Designing a minibinder against an ABM domain-containing protein

The starting design was a 68-residue minibinder that lay against its target, an ABM domain-containing protein, along its first and third helices. All structures and effects described here came from computation, not experiment.

Target: MSEKIYCVASFKPKPGKEEAVFKALQGLEPNAHREDACIHYTVTRQIDNPFAQGTSYPIVFHEIWASREEFEAHCQRKEIQDFFAQHVEAPDGDIEDANVCVYTDEPWNFDAPKV

Starting design: MSSAQLMFGSFKFAHNIRRALEEGKISEKEYEEKREMLKEMILDAMEKAESEVEREALKSLYEKLFER

A model of the two together, with the target as the first chain:
Amino acid sequence: MSEKIYCVASFKPKPGKEEAVFKALQGLEPNAHREDACIHYTVTRQIDNPFAQGTSYPIVFHEIWASREEFEAHCQRKEIQDFFAQHVEAPDGDIEDANVCVYTDEPWNFDAPKV
Amino acid sequence: MSSAQLMFGSFKFAHNIRRALEEGKISEKEYEEKREMLKEMILDAMEKAESEVEREALKSLYEKLFER
Repeated sequence: MSEKIYCVASFKPKPGKEEAVFKALQGLEPNAHREDACIHYTVTRQIDNPFAQGTSYPIVFHEIWASREEFEAHCQRKEIQDFFAQHVEAPDGDIEDANVCVYTDEPWNFDAPKV
Repeated sequence: MSSAQLMFGSFKFAHNIRRALEEGKISEKEYEEKREMLKEMILDAMEKAESEVEREALKSLYEKLFER
């Protein structure tokens, strides 16, 4: 069975660029949805929750891919590389920081205890 | 390291060292050394790539970072 990949990509816009960054990220959704292995691909913005503790970046991409191989293929596409080059790497880019976390729902595999 | 980790990490690293240089936290020499280290990492990954699709994606990454 293919190993599903869950991705949480968090984005910190530069001050005043929140809407521009959100819209640019939304623009990636149509082509990703055409990829057969894309199970979920949606950008969200944080809303108030009075019981939340700590802080997080205000914009998060939620992704689920059918396999690790298909997730890797998505990440290598020209549109994705162009987005990061333009918005993260470029000096005039609208994103101050991005953090891409990748997860599996496979069980933990602990080492055997030493005797 | 996966090619996705290298792709995302490379753009973030390039951004971070440019900001460090602009903020005076590293010298121009340190900046150029870190740029060269990143270049070597990508070239090594291209040599070790297991598919032509992966190799072409890494070449595109290299071009976007170093040939613009």

The binder's first helix set Met7, Phe8 and Phe11 against a patch around target Cys75, Gln81 and Phe84. Further along, its Lys12, His15, Arg18 and Arg19 met an acidic stretch containing target Glu89, Glu96 and Asp97. The third helix ran past target Gln76, Gln81 and Asp82. Each round mutated the parent, meaning the best binder design up to that point.

Round 1 changed serine 3 to valine, alanine 4 to serine and serine 60 to asparagine. Modelling suggested that these mutations had little effect on recognition of the target. Val3 gave up hydrogen bonds to target Glu72 and Gln76 and simply rested against the latter, while Ser4 added a bond to Glu72. Asn60 kept the bond to target Gln81. The gains and losses may have cancelled, and the parent stayed.

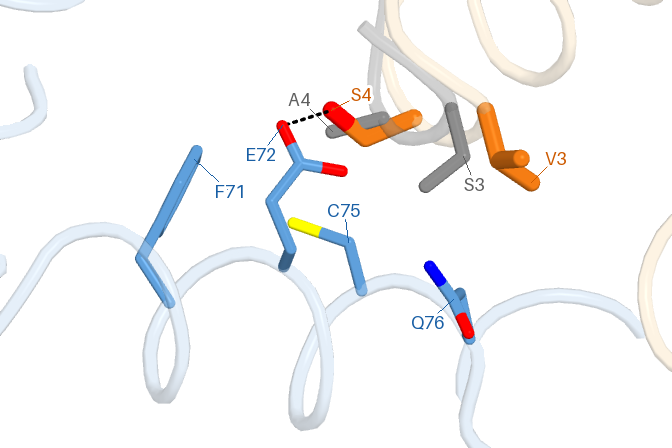
Alanine 4 to serine and serine 3 to valine near target Glu72, Cys75 and Gln76, with old side chains gray, new ones orange and target residues blue. Here and below, any dashes link polar atoms that lie close in one sampled model; the description keeps to bonds found in a majority of the models.

Round 2 tried serine 60 to asparagine alone, and the sequence was predicted to bind about as tightly as the parent. The longer side chain lay against target Gln81 as well as bonding to it. However, binder Lys64 lost its packing there and sat near the like charge of target Lys78, possibly offsetting any benefit. The mutation was not kept.

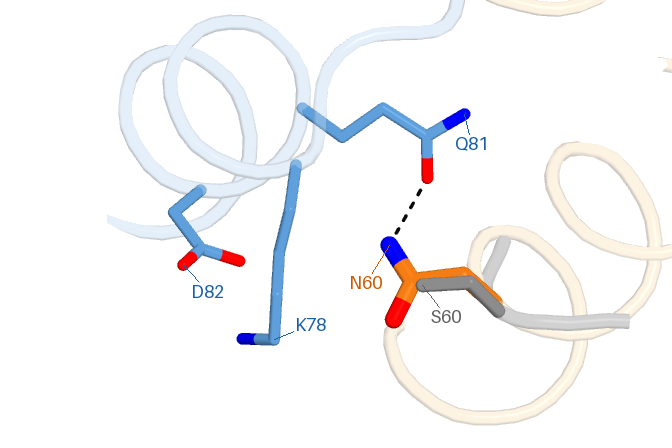
Serine 60 to asparagine beside target Lys78, Gln81 and Asp82.

Round 3 combined alanine 4 to serine, valine 53 to phenylalanine and serine 60 to asparagine, which left the computed affinity essentially unaltered. Val53 had only grazed target Gln76, whereas the larger ring covered both it and Ala73. Ser4 and Asn60 behaved as before, and binder Lys64 again lost packing and approached target Lys78. The starting design remained the parent.

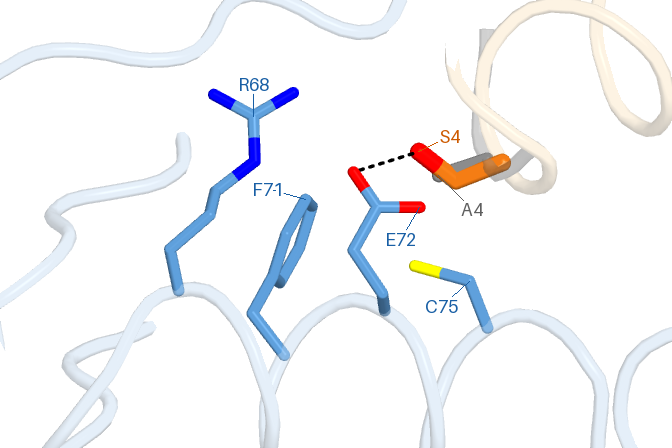
Alanine 4 to serine beside target Phe71, Glu72 and Cys75.

Round 4 changed arginine 18 to asparagine, leucine 61 to isoleucine and lysine 64 to arginine. Predicted binding went down sharply, and the set was dropped. The variant could not be placed reliably, so its contacts were unknown. In the parent, Arg18 reached target Glu89 and Pro91, Leu61 brushed Gln81, and Lys64 paired with Asp82. A short, neutral asparagine probably could not stand in for Arg18, though any of the mutations may have contributed.

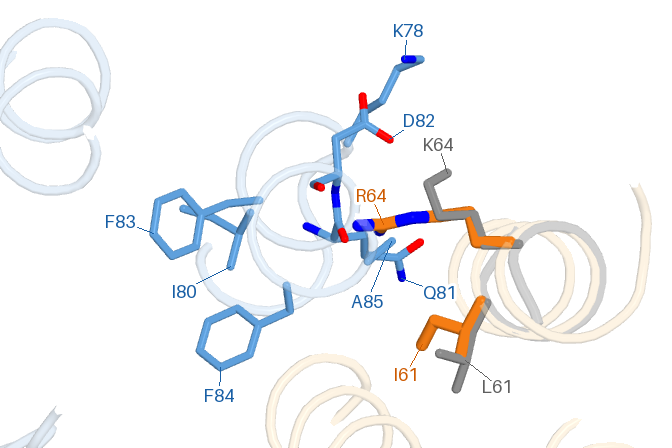
Lysine 64 to arginine and leucine 61 to isoleucine, overlaid on the parent's pose near target Gln81 and Asp82.

Round 5 changed alanine 4 to serine, alanine 14 to serine and histidine 15 to arginine. The model suggested that recognition was greatly enhanced, and this variant became the parent. The new hydroxyls formed hydrogen bonds, Ser4 with target Glu72 and Ser14 with target Glu89. Arg15 lost histidine's bond to the backbone of target Val88, kept the one to Glu96 and added a salt bridge with Asp97. All three offered donors to acidic side chains, a plausible source of the gain, but their shares could not be separated.

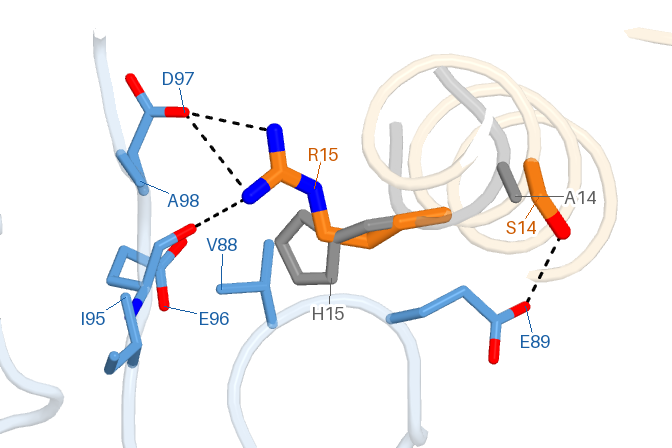
Histidine 15 to arginine and alanine 14 to serine near target Val88, Glu89, Glu96 and Asp97.

Round 6 changed methionine 7 to valine, leucine 61 to serine and lysine 64 to leucine. This sequence was expected to bind more loosely and was set aside. The shorter Val7 still touched target Gln81 but no longer reached Cys75. Ser61 gained hydrogen bonds to target Gln81 at the price of a large nonpolar side chain, and Leu64 exchanged a salt bridge with target Asp82 for contact with Ala85.

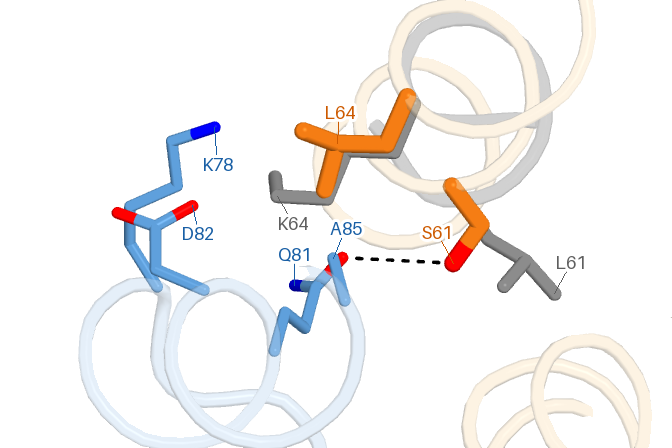
Lysine 64 to leucine and leucine 61 to serine near target Gln81, Asp82 and Ala85.

Round 7 isolated lysine 64 to leucine, which increased the predicted affinity and was carried forward. Lysine had bonded to target Gln81 and Asp82, whereas leucine nestled against Gln81 and Ala85. Surface salt bridges often earn little because water competes for both partners, so nonpolar contact may have been worth more, particularly near the positive target Lys78. This also implicated position 7, position 61 or both in the previous round's loss.

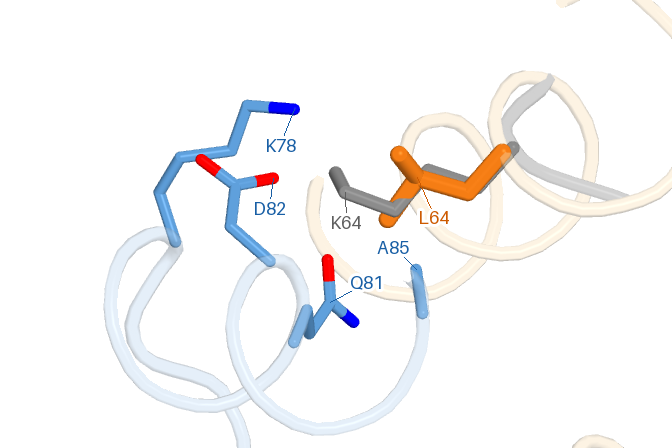
Lysine 64 to leucine beside target Lys78, Gln81, Asp82 and Ala85.

Round 8 changed phenylalanine 11 to methionine, arginine 19 to asparagine and alanine 57 to leucine. Modelled binding fell steeply, and the parent stood. No dependable complex emerged. Phe11 had spanned target Gln81, Phe84, Ala85 and Glu89, Arg19 had paired with target Glu96, and Ala57 had sat against target Gln76. Losing the ring, losing the charge and crowding a small site were all possible causes.

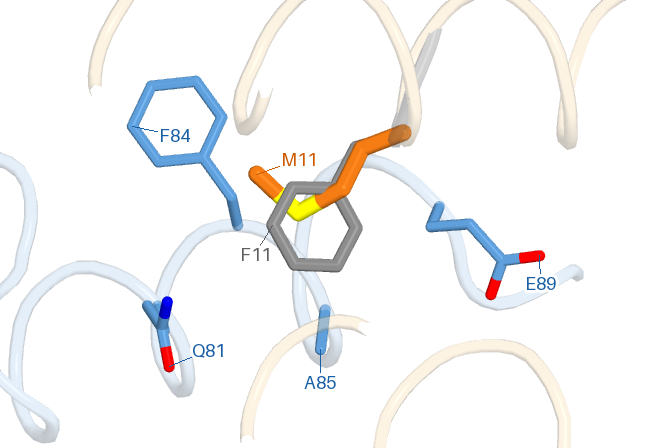
Phenylalanine 11 to methionine, overlaid on the parent's pose near target Gln81, Phe84, Ala85 and Glu89.

Round 9 changed arginine 15 to tryptophan, which the model suggested would severely hinder recognition. The variant had no trustworthy placement and was discarded. Tryptophan could not reproduce the salt bridge with target Asp97, but the original histidine had been accommodated without that bridge. The bulk of the rigid double ring was therefore probably part of the problem.

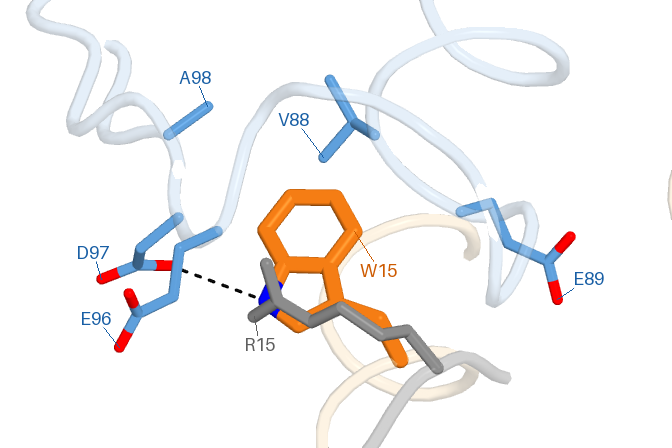
Arginine 15 to tryptophan near target Val88, Glu96 and Asp97.

Round 10 changed glutamate 54 to asparagine, and the sequence was computed to bind with much the same tightness. Both side chains only skimmed target Gln76, which suggested that this position contributed little to the interface. The parent kept its glutamate.

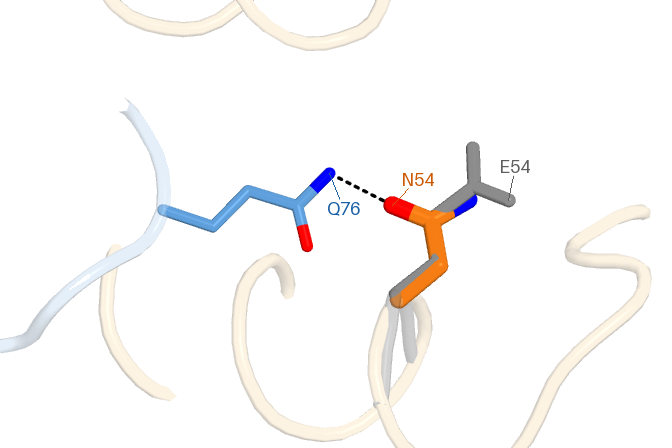
Glutamate 54 to asparagine beside target Gln76.

Round 11 changed serine 3 to asparagine, arginine 18 to valine and leucine 65 to histidine. Together they greatly decreased the predicted affinity and were rejected. Asn3 lost the hydrogen bonds to target Glu72 and Gln76. Val18 had no lasting contact where arginine had held target Glu89 and Pro91, and His65 hardly reached Glu89, against which leucine had rested. Binder Arg15 also lost its bridge to target Asp97, so the damage may have been spread across several sites.

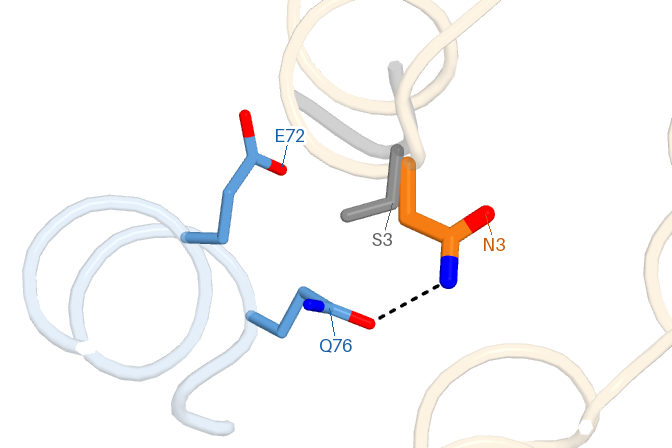
Serine 3 to asparagine beside target Glu72 and Gln76.

Round 12 changed arginine 18 to alanine, and expected binding went down, so arginine stayed. A methyl group could not replace the salt bridge to target Glu89, the hydrogen bond to its backbone or the contact with Pro91. This single mutation supported the idea that the length and charge of Arg18 had also been missed in rounds 4 and 11.

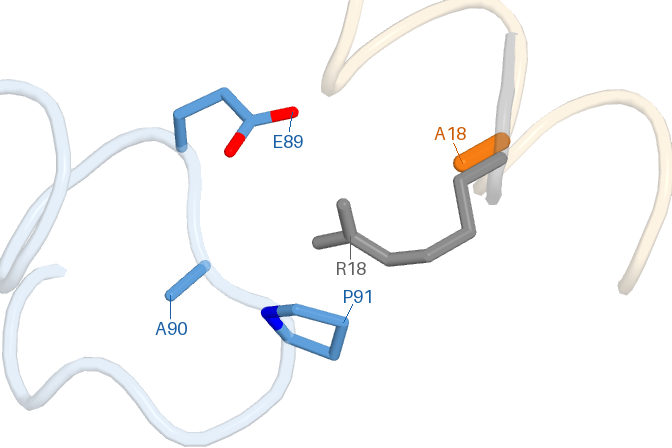
Arginine 18 to alanine near target Glu89, Ala90 and Pro91.

Round 13 changed phenylalanine 11 to tryptophan, serine 14 to isoleucine and arginine 15 to leucine. Modelling indicated far poorer recognition, and none was kept. The mutations removed the groups that had bonded to target Glu89 and Asp97 and enlarged the ring facing Phe84. Nonpolar side chains probably suited the acidic surface badly, but with no reliable structure the cause stayed uncertain.

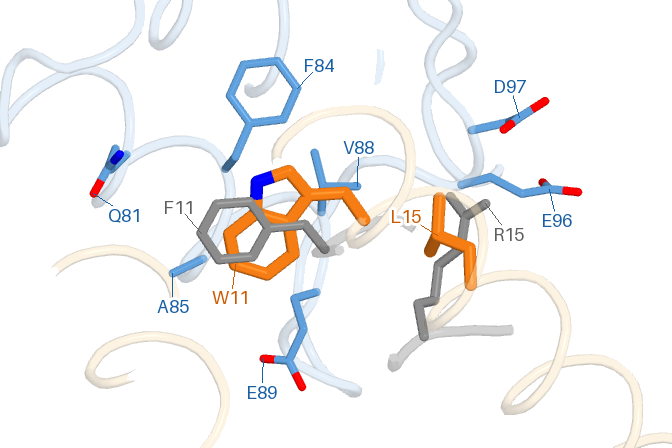
Phenylalanine 11 to tryptophan and arginine 15 to leucine near target Phe84, Glu89 and Asp97.

Round 14 changed serine 4 to isoleucine, giving a sequence predicted to bind more loosely. Isoleucine pressed against target Glu72, Cys75 and Gln76, but the hydrogen bonds to Glu72 vanished, including the one from binder Ser2. Since both alanine and serine had fitted here, the branched side chain seemed too bulky for the start of the helix. Serine was retained.

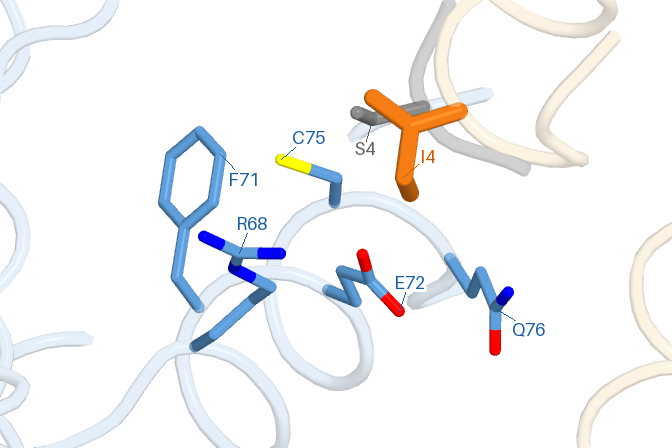
Serine 4 to isoleucine near target Glu72, Cys75 and Gln76.

Round 15 changed lysine 12 to glutamate, which sharply decreased the computed affinity and was not adopted. Lysine had formed a salt bridge with target Asp97 and a hydrogen bond to the backbone of Ala98. The variant's bound position could not be established, but glutamate could supply neither interaction and was probably repelled by Asp97.

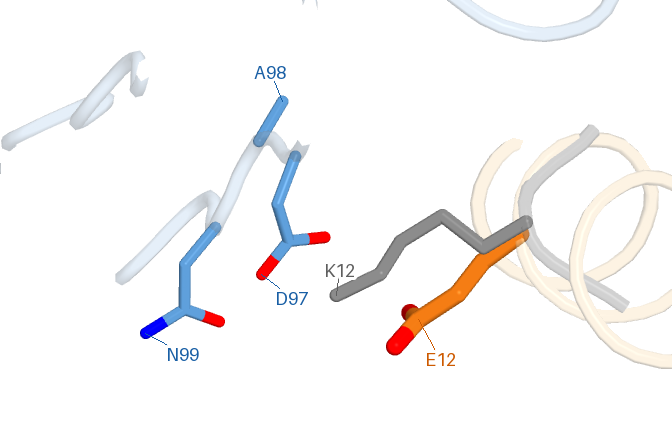
Lysine 12 to glutamate, overlaid on the parent's pose near target Asp97, Ala98 and Asn99.

Round 16 changed phenylalanine 8 to isoleucine, serine 60 to glycine and leucine 65 to tyrosine. Predicted binding dropped a long way, leaving the parent in place. Phe8 had lain among target Cys75, Phe84 and Val100, a nonpolar patch that isoleucine may have filled poorly. Glycine removed the hydroxyl that bonded to target Gln81 and may have loosened the helix, while tyrosine added bulk near target Glu89. No convincing complex was available to distinguish these explanations.

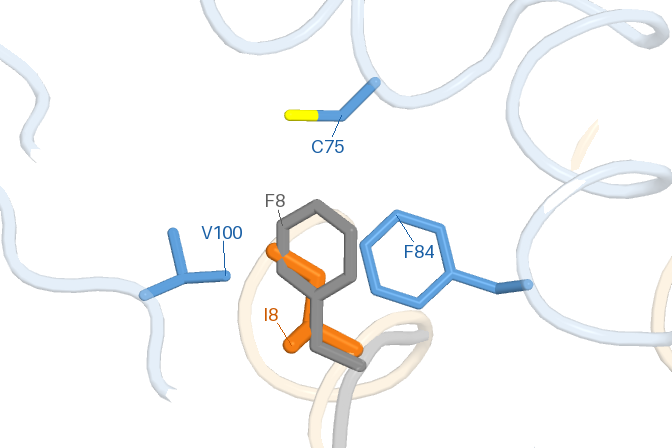
Phenylalanine 8 to isoleucine among target Cys75, Phe84 and Val100.

Round 17 changed serine 3 to valine, valine 53 to phenylalanine and serine 60 to asparagine. The model suggested enhanced recognition, and all three were kept. Val3 rested on target Gln76 without serine's hydrogen bonds, Phe53 covered target Ala73 and Gln76, and Asn60 added packing against target Gln81. Binder Met7 shifted from target Cys75 to Gln76, and the backbone of binder Leu61 bonded to Gln81. These mutations had made little difference in rounds 1 to 3, where Asn60 always came with binder Lys64 close to target Lys78. Leu64 may have removed that penalty, although this exact trio had not been tried before.

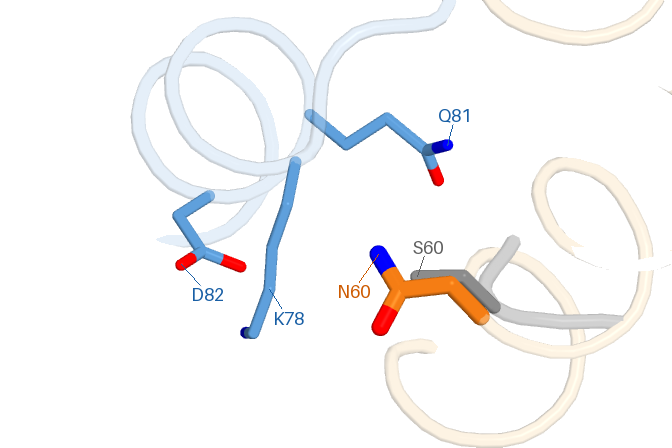
Serine 60 to asparagine near target Lys78, Gln81 and Asp82.

The round 17 design was the best overall and was predicted to bind far better than the start. It carried Ser4, Ser14 and Arg15 from round 5, Leu64 from round 7, and Val3, Phe53 and Asn60 from round 17.

Final design: MSVSQLMFGSFKFSRNIRRALEEGKISEKEYEEKREMLKEMILDAMEKAESEFEREALKNLYELLFER

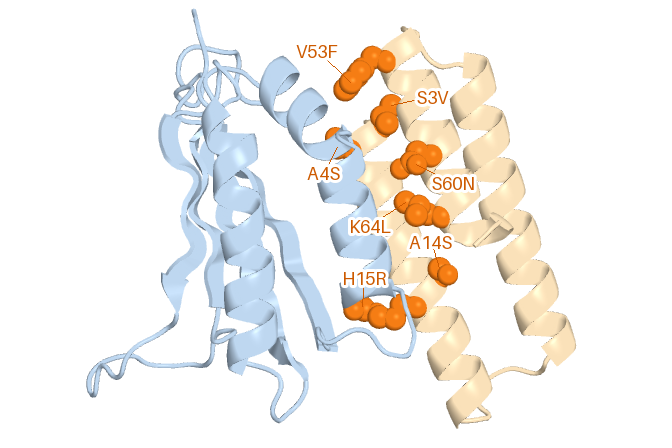
The whole final complex, with the target pale blue, the binder pale orange and side chains that differ from the start as orange spheres.

Overall, the predictions favored a first helix with a nonpolar center and a positively charged end. Binder Phe8 and Phe11 covered the area around target Phe84, with Met7 alongside, and replacing any of them went badly, though only in combination with other mutations. Binder Lys12, Arg15, Arg18 and Arg19 supplied long, basic side chains for target Glu89, Glu96 and Asp97, with single mutations supporting the first three. Small residues suited binder positions 4 and 14, where serine could bond to a glutamate. On the third helix, the predictions preferred leucine to lysine at 64 and then favored Phe53 and Asn60, together with Val3 on the first. They argued against an acidic residue at 12, tryptophan at 15, a short side chain at 18 and a bulky one at 4.